An arginine juts from a helix of the target, bacterial large ribosomal subunit protein bL17, and meets two aspartates, a phenylalanine and a glutamine of an 84-residue starting minibinder. All structures here, and the direction of every change in binding, are computed predictions that no measurement has confirmed.

Target sequence: MRHGVKTSKLQRNASHRRALLANQACSLILNGRITTTLAKAKALRPYVEKLITLAKRGDVHSRRLATATIHNTTAVKRLFDEIAPLCAERKGGYTRIVKLGQRLTDSALVAMIEIIDLPREAAEKEEAPATTEATA

Starting binder: SELEERFRRLFFRVLERLGEIDPDFYKFMKPMYEEFFDEDFEDMKDLAYILAFQALGEEDEDIEFESLEDIIRFLRRLIRELEQ

Predicted starting complex, target first:
């Protein structure tokens, strides 16, 4: 009846956390920037940067691995066809995290993460700052 | 170096323990780590953040690593929690 606190928490949430990173990666790829918690942004950076490295290779194996990881064909297309060419001469450091401070509602540390080489023209102007949560 | 070898062993040990809880995590992430595993300090720090999120979620928002020793200490903590 009673569960170990740490074990129960780890087991119950593991697949949810994996899916969350994949979904956040898709949102970053499709929107070029997202606002999320600092903890998520820190985990998301290496996750997305590995995906960009795969896309720069451009072969079928890399595309299959990326598709299996994030499960979104539209995001994979943008990653391989648009983002990777823009990052072709950059060697790592494809993303930037900007700390935005604490949110009043739950005191969570908030950050913005963005893909550095993507244009920020119309997409930023169409969205009010921090009004759209990072949804795909 | 000796610390880098220790990091690598701990990293894969944590990855295997997380994979016992969520086999799809291991299935998808193992190929990414094996093919593109990089071992400079910034890469090891970034890998530690992925493991921290997967294991702990958002419980510790202020995790910062200033050295490889900090990362190794953290991974040993994770292993103890995962092996309970």
């Amino acid at each position: 009846m009673r569960h170990g606190v740490k074990t129960s928490k780890l087991q119950r949430n593991a697949s949810h956390r994996r899916a969350l990173l994949a979904n956040q990666a898709c949102s970053l790829i499709l929107n070029g920037r997202i606002t999320t918690t600092l903890a998520k942004a820190k985990a998301l950076r290496p996750y997305v940067e590995k995906l960009i490295t795969l896309a720069k290779r451009g072969d079928v194996h890399s595309r299959r691995l990326a598709t299996a990881t994030i499960h979104n064909t539209t995001a994979v297309k943008r990653l391989f066809d648009e983002i990777a060419p823009l990052c072709a001469e950059r060697k790592g450091g494809y993303t930037r995290i900007v700390k935005l401070g604490q949110r009043l509602t739950d005191s969570a540390l908030v950050a913005m993460i963005e893909i550095i080489d993507l244009p920020r023209e119309a997409a930023e102007k169409e969205e009010a700052p921090a009004t759209t949560e990072a949804t795909a | 170096s000796e610390l880098e070898e220790r990091f690598r062993r701990l990293f894969f040990r944590v990855l295997e323990r997380l994979g016992e809880i969520d086999p799809d995590f291991y299935k998808f992430m193992k190929p990414m780590y094996e093919e593109f595993f990089d071992e400079d300090f910034e890469d090891m720090k970034d890998l530690a953040y992925i493991l921290a999120f997967q294991a702990l979620g958002e419980e510790d928002e202020d995790i910062e690593f200033e050295s490889l020793e900090d990362i190794i200490r953290f991974l040993r903590r994770l292993i103890r929690e995962l092996e309970q």

That arginine is target R18. Residues belong to the binder unless marked as the target's, and each mutant is built on and compared with the best design so far.

Y49 rests against target K42, while F53 sits among target R17, L21, K40 and A43. Would I regret ordering Y49W/F53I? Probably; predicted binding gets far worse. No reliable bound arrangement emerges. A bulkier ring at 49 or a missing ring at 53 could spoil the fit, but the effects cannot be separated.

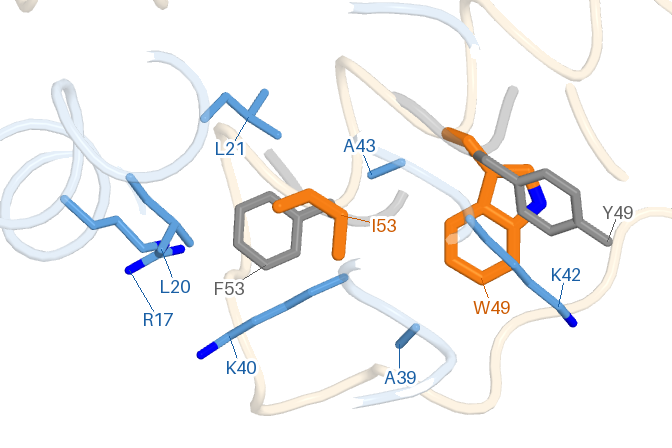
Y49W/F53I, with old side chains gray, new ones orange and target residues, including R17, L21 and K42, blue. Here and below, any dashes link polar atoms that lie close in one sampled model; the text follows the consensus of the predictions, so the two can differ.

I21 touches target L10 and Q11. Is binding preserved in the I21L mutant? Yes, it is predicted to be essentially preserved. Leucine, similarly sized and nonpolar, keeps both contacts, although F53 loses a backbone hydrogen bond to target R17. I21 stays.

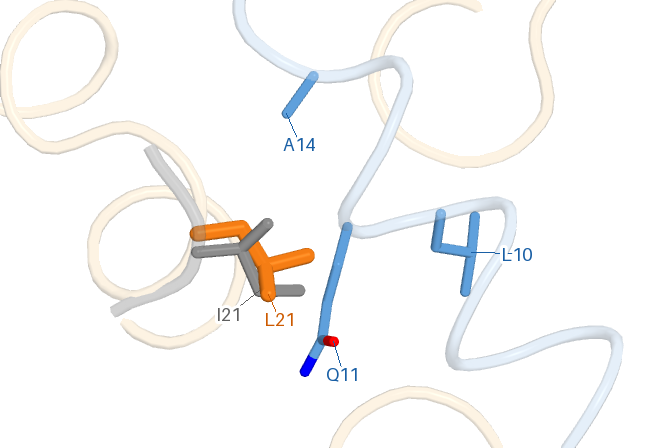
I21L beside target L10, Q11 and A14.

D24 forms a salt bridge with target R18, and F28 lies against target A68 and H71. If my budget covers only improvements, does D24E/F28I qualify? It qualifies; predicted binding goes up, and both replacements carry forward. E24 touches target R18 without the bridge, and I28 meets target T69. The smaller side chain may suit that helical surface, though either replacement could be responsible.

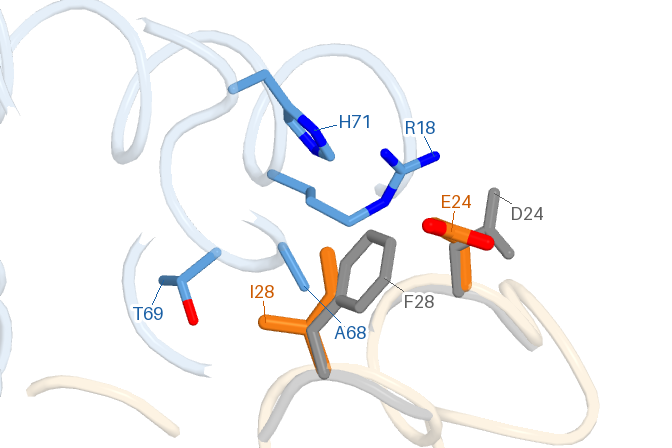
D24E/F28I with target R18, A68, T69 and H71.

A55 makes a backbone hydrogen bond to target R17. Does A55L damage binding? It doesn't; modelled binding is stable. The bond persists, probably because it needs no particular side chain. A55 stays.

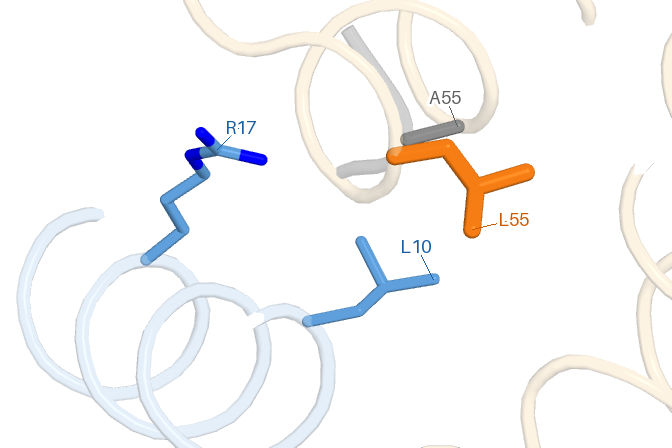
A55L near target L10 and R17.

D22 touches target A14 and forms a salt bridge with target R18. Is D22N an order I'd regret? Probably; binding is predicted to get much worse. Asparagine still touches the arginine, but the bridge disappears, as does I21's contact with target L10. Since the shape hardly changes, the missing negative charge is the likely cause.

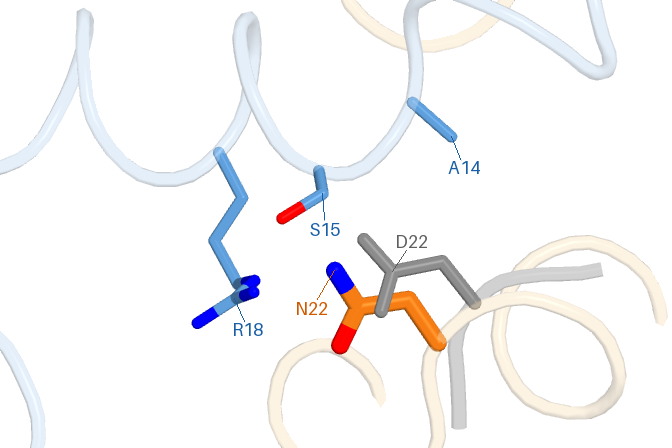
D22N with target A14, S15 and R18.

D46 touches target P46 and pairs with target R45, while lying near the acidic target E49. Does binding survive D46G? It is predicted to survive and improve, so G46 is kept. Glycine only grazes the proline, and M29 loses contact with target Y47. Relief from repulsion between like charges may outweigh the lost salt bridge.

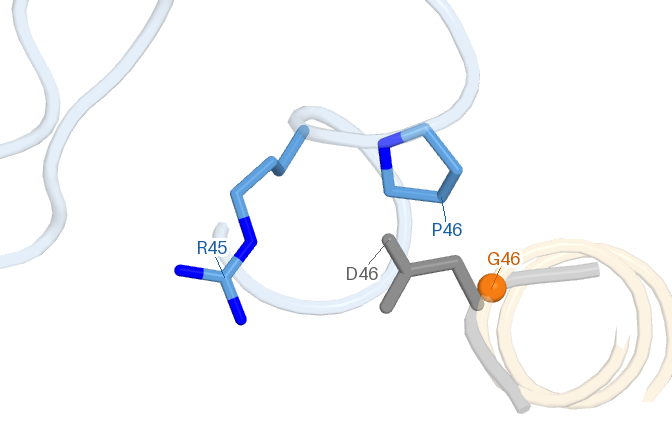
D46G beside target R45 and P46.

E24 and Q54 both touch target R18, and Q54 makes backbone-mediated hydrogen bonds with target A14 and R17. Does E24N/Q54F earn a place in a budget reserved for improvements? It doesn't; computed binding goes down. N24 scarcely reaches the arginine, while F54 lies against target R17, R18 and L21 but loses the bond to target A14. That loss, the ring's bulk or the removed charge could each contribute.

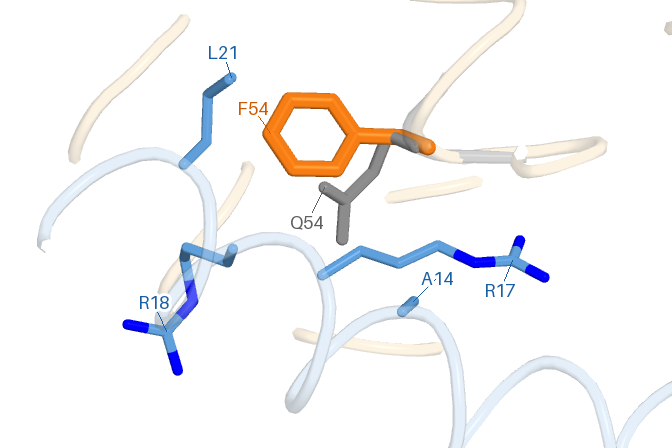
Q54F among target A14, R17, R18 and L21.

D60, in a loop, has no lasting contact with the target. Does D60A harm binding? It doesn't; predicted binding improves, and A60 carries forward. Alanine only brushes target A39, but F53 takes over E58's contact with that residue, and E61 gains a backbone hydrogen bond to target K42 and contact with target L109. The benefit may therefore be indirect, with the loop settling more closely against the target.

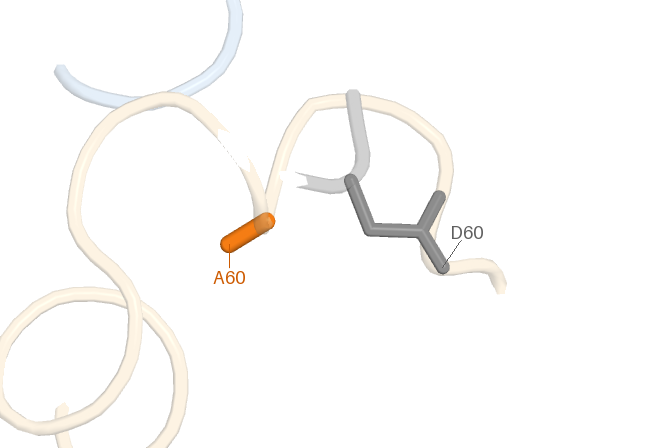
D60A, with no target residue near enough to draw.

E24 leans on target R18. Would I regret ordering the reversal E24D? Not really; expected binding is unchanged, and E24 stays. Aspartate restores the salt bridge, while F36 loses its packing against target K50. Either acid seems to serve, which suggests that F28I supplies the gain in D24E/F28I.

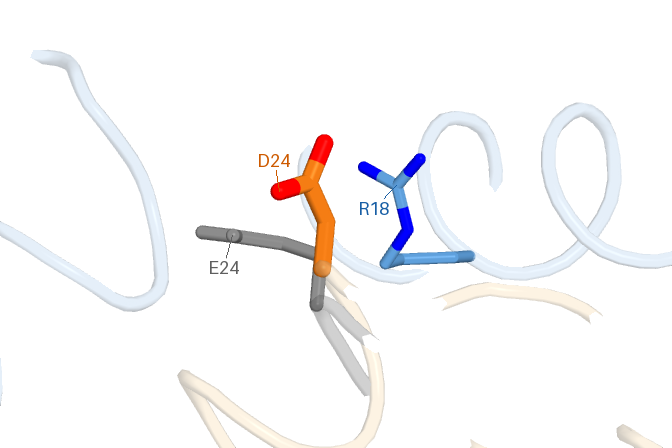
E24D beside target R18.

I28 touches target A68 and T69, and Q54 hydrogen-bonds with target A14 and R17. Is binding preserved in I28L/Q54I? Yes, essentially so in the prediction, and neither replacement is adopted. L28 keeps the same partners. I54 loses the bond to target A14 but nestles against target A14, R17 and R18, so nonpolar contact may compensate.

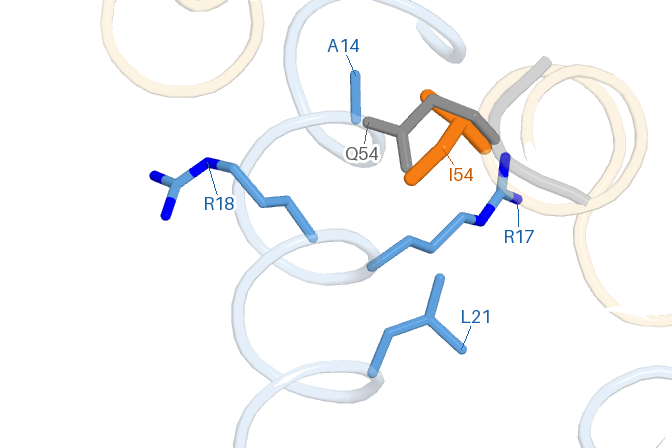
Q54I with target A14, R17, R18 and L21.

Y33 touches target K50, and A55 has its backbone bond to target R17. If I can pay only for gains, does Y33F/A55V qualify? It doesn't; predicted binding is flat. F33 has no persistent partner, V55 keeps the bond, and E59 loses its salt bridge with target K9. The lost contacts may contribute little.

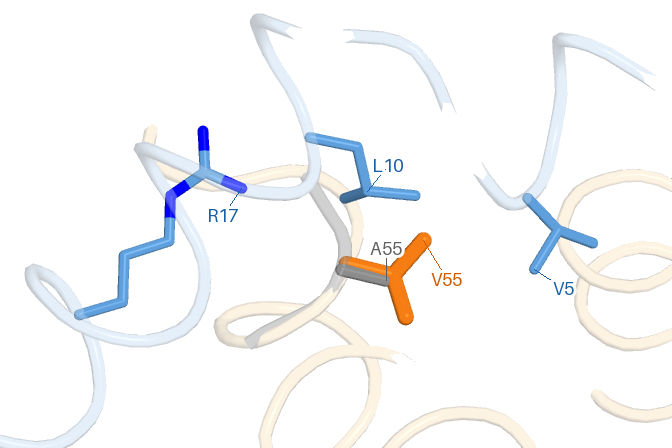
A55V near target V5, L10 and R17.

E24 contacts target R18, while G46 just skims target P46. Does E24Q/G46V damage binding? It does; modelled binding suffers severely. The binder can no longer be placed with confidence, so contacts offer no explanation. Branched valine might crowd the proline, or the charge at 24 might matter.

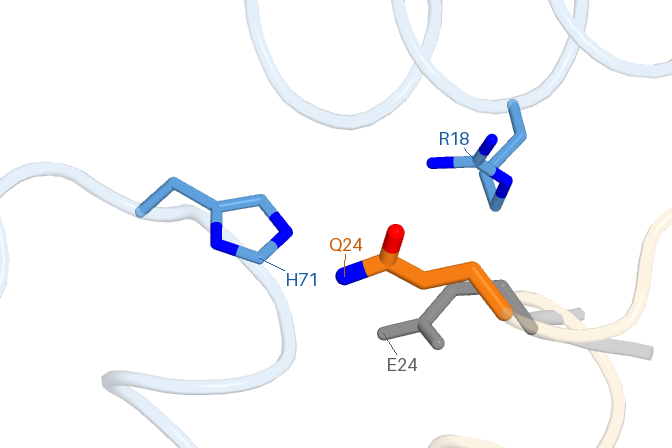
E24Q with target R18 and H71.

M32 lies against target K50, L54 and T69, while E58 hydrogen-bonds to target T37 and forms a salt bridge with target K40. Would I be sorry to order M32L/E58D? Not really; predicted binding is unchanged, and the pair is left out. L32 trades contact with target T69 for a backbone bond to target K50. D58 keeps both polar interactions, suggesting that a shorter acid reaches far enough.

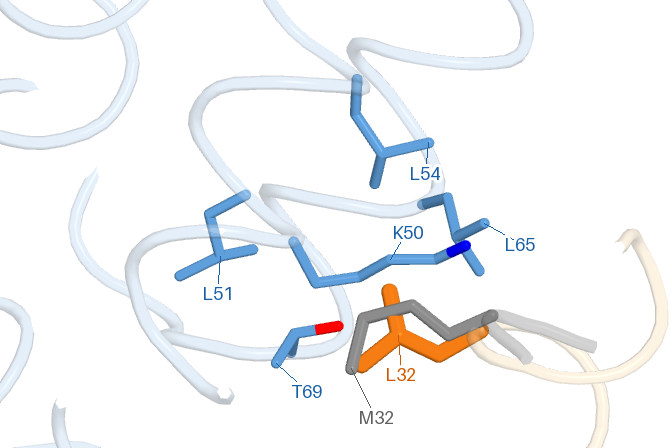
M32L among target K50, L54 and T69.

Q54 bonds with target A14 and R17, and E58 with target T37 and K40. Is binding preserved in Q54S/E58N? No, it is predicted to be greatly reduced. S54 keeps only the backbone bond to target R17, and N58 holds target T37 but loses the salt bridge. Lost charge at 58, a side chain too short at 54, or both could explain the drop.

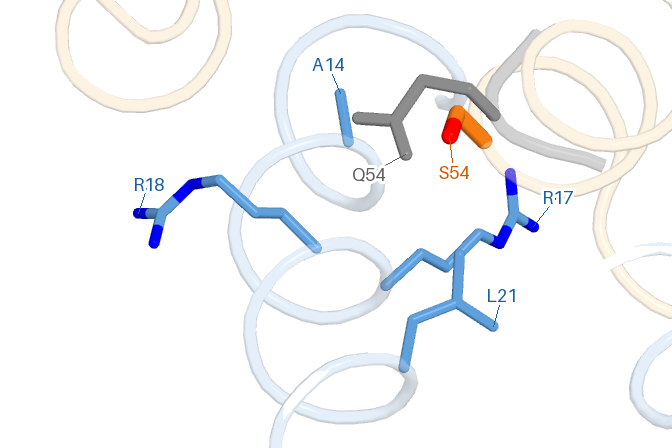
Q54S with target A14, R17, R18 and L21.

D22 touches target A14 and pairs with target R18, while G57 lightly brushes target R17 and A39. Does D22E/G57N qualify when only improvements are funded? It doesn't; computed binding falls steeply. E22 keeps the salt bridge and N57 presses on target R17, but A55 loses its backbone bond to that residue. The longer acid may displace its loop, or position 57 may need glycine's small size and flexibility.

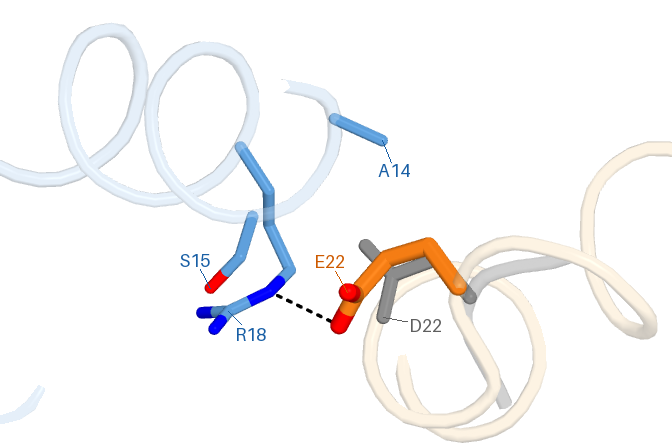
D22E beside target A14, S15 and R18.

I21 meets target L10 and Q11, while E61 touches target L109 and makes a backbone bond to target K42. Does I21L/E61Y hurt binding? It doesn't; predicted binding is stable, and neither replacement is kept. Those contacts persist, and Y61 adds a hydrogen bond to target R2 and contact with target A39. The contacts don't explain why these additions bring no gain.

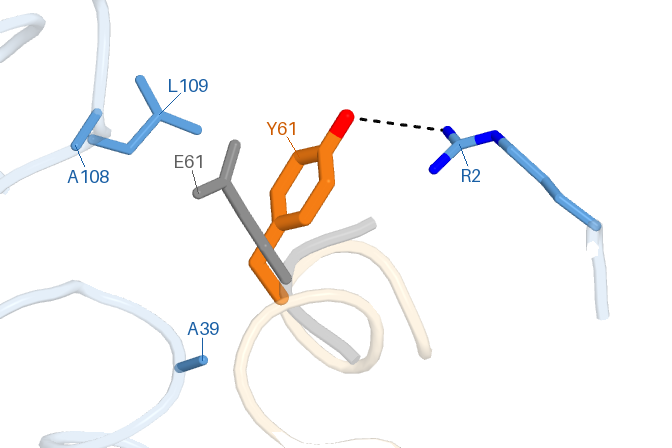
E61Y with target R2, A39, A108 and L109.

The best design overall carries D24E/F28I/D46G/D60A. It has a confidently modelled interface and is predicted to bind far better than the starting binder.

Final binder: SELEERFRRLFFRVLERLGEIDPEFYKIMKPMYEEFFDEDFEDMKGLAYILAFQALGEEAEDIEFESLEDIIRFLRRLIRELEQ

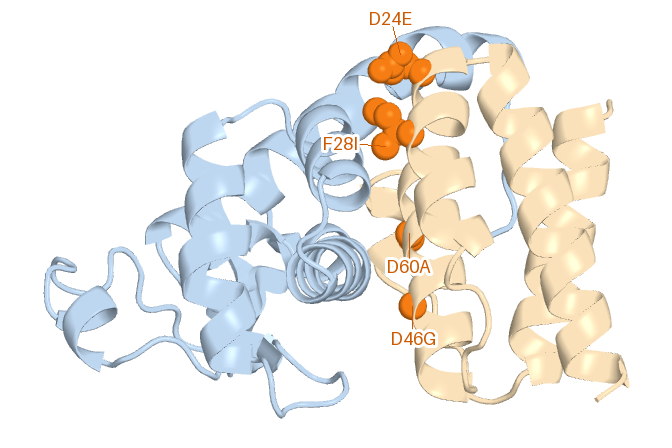
The final complex, with the target pale blue, the binder pale orange and side chains that differ from the start as orange spheres.

The predictions favor a binder that meets this target's basic residues with well-placed acids. The clearest case is aspartate at 22, facing target R18. Either aspartate or glutamate serves at 24, beside the same arginine, and at 58, beside target K40. Neutral amides fare poorly at all three, although only D22N is tested alone. Acid is not favored everywhere: glycine does better at 46, near target E49, and alanine at 60.

Between the charged contacts, the predictions favor nonpolar packing: isoleucine or leucine at 21 against target L10 and at 28 against target A68 and T69, and methionine or leucine at 32 against target L54. They also favor keeping Y49 and F53, with glutamine or isoleucine at 54, whereas larger side chains at 55 and 61 bring no evident gain. Besides D22N, the replacements to avoid on predicted binding are Y49W/F53I, E24N/Q54F, E24Q/G46V, Q54S/E58N and D22E/G57N, each judged only as a pair.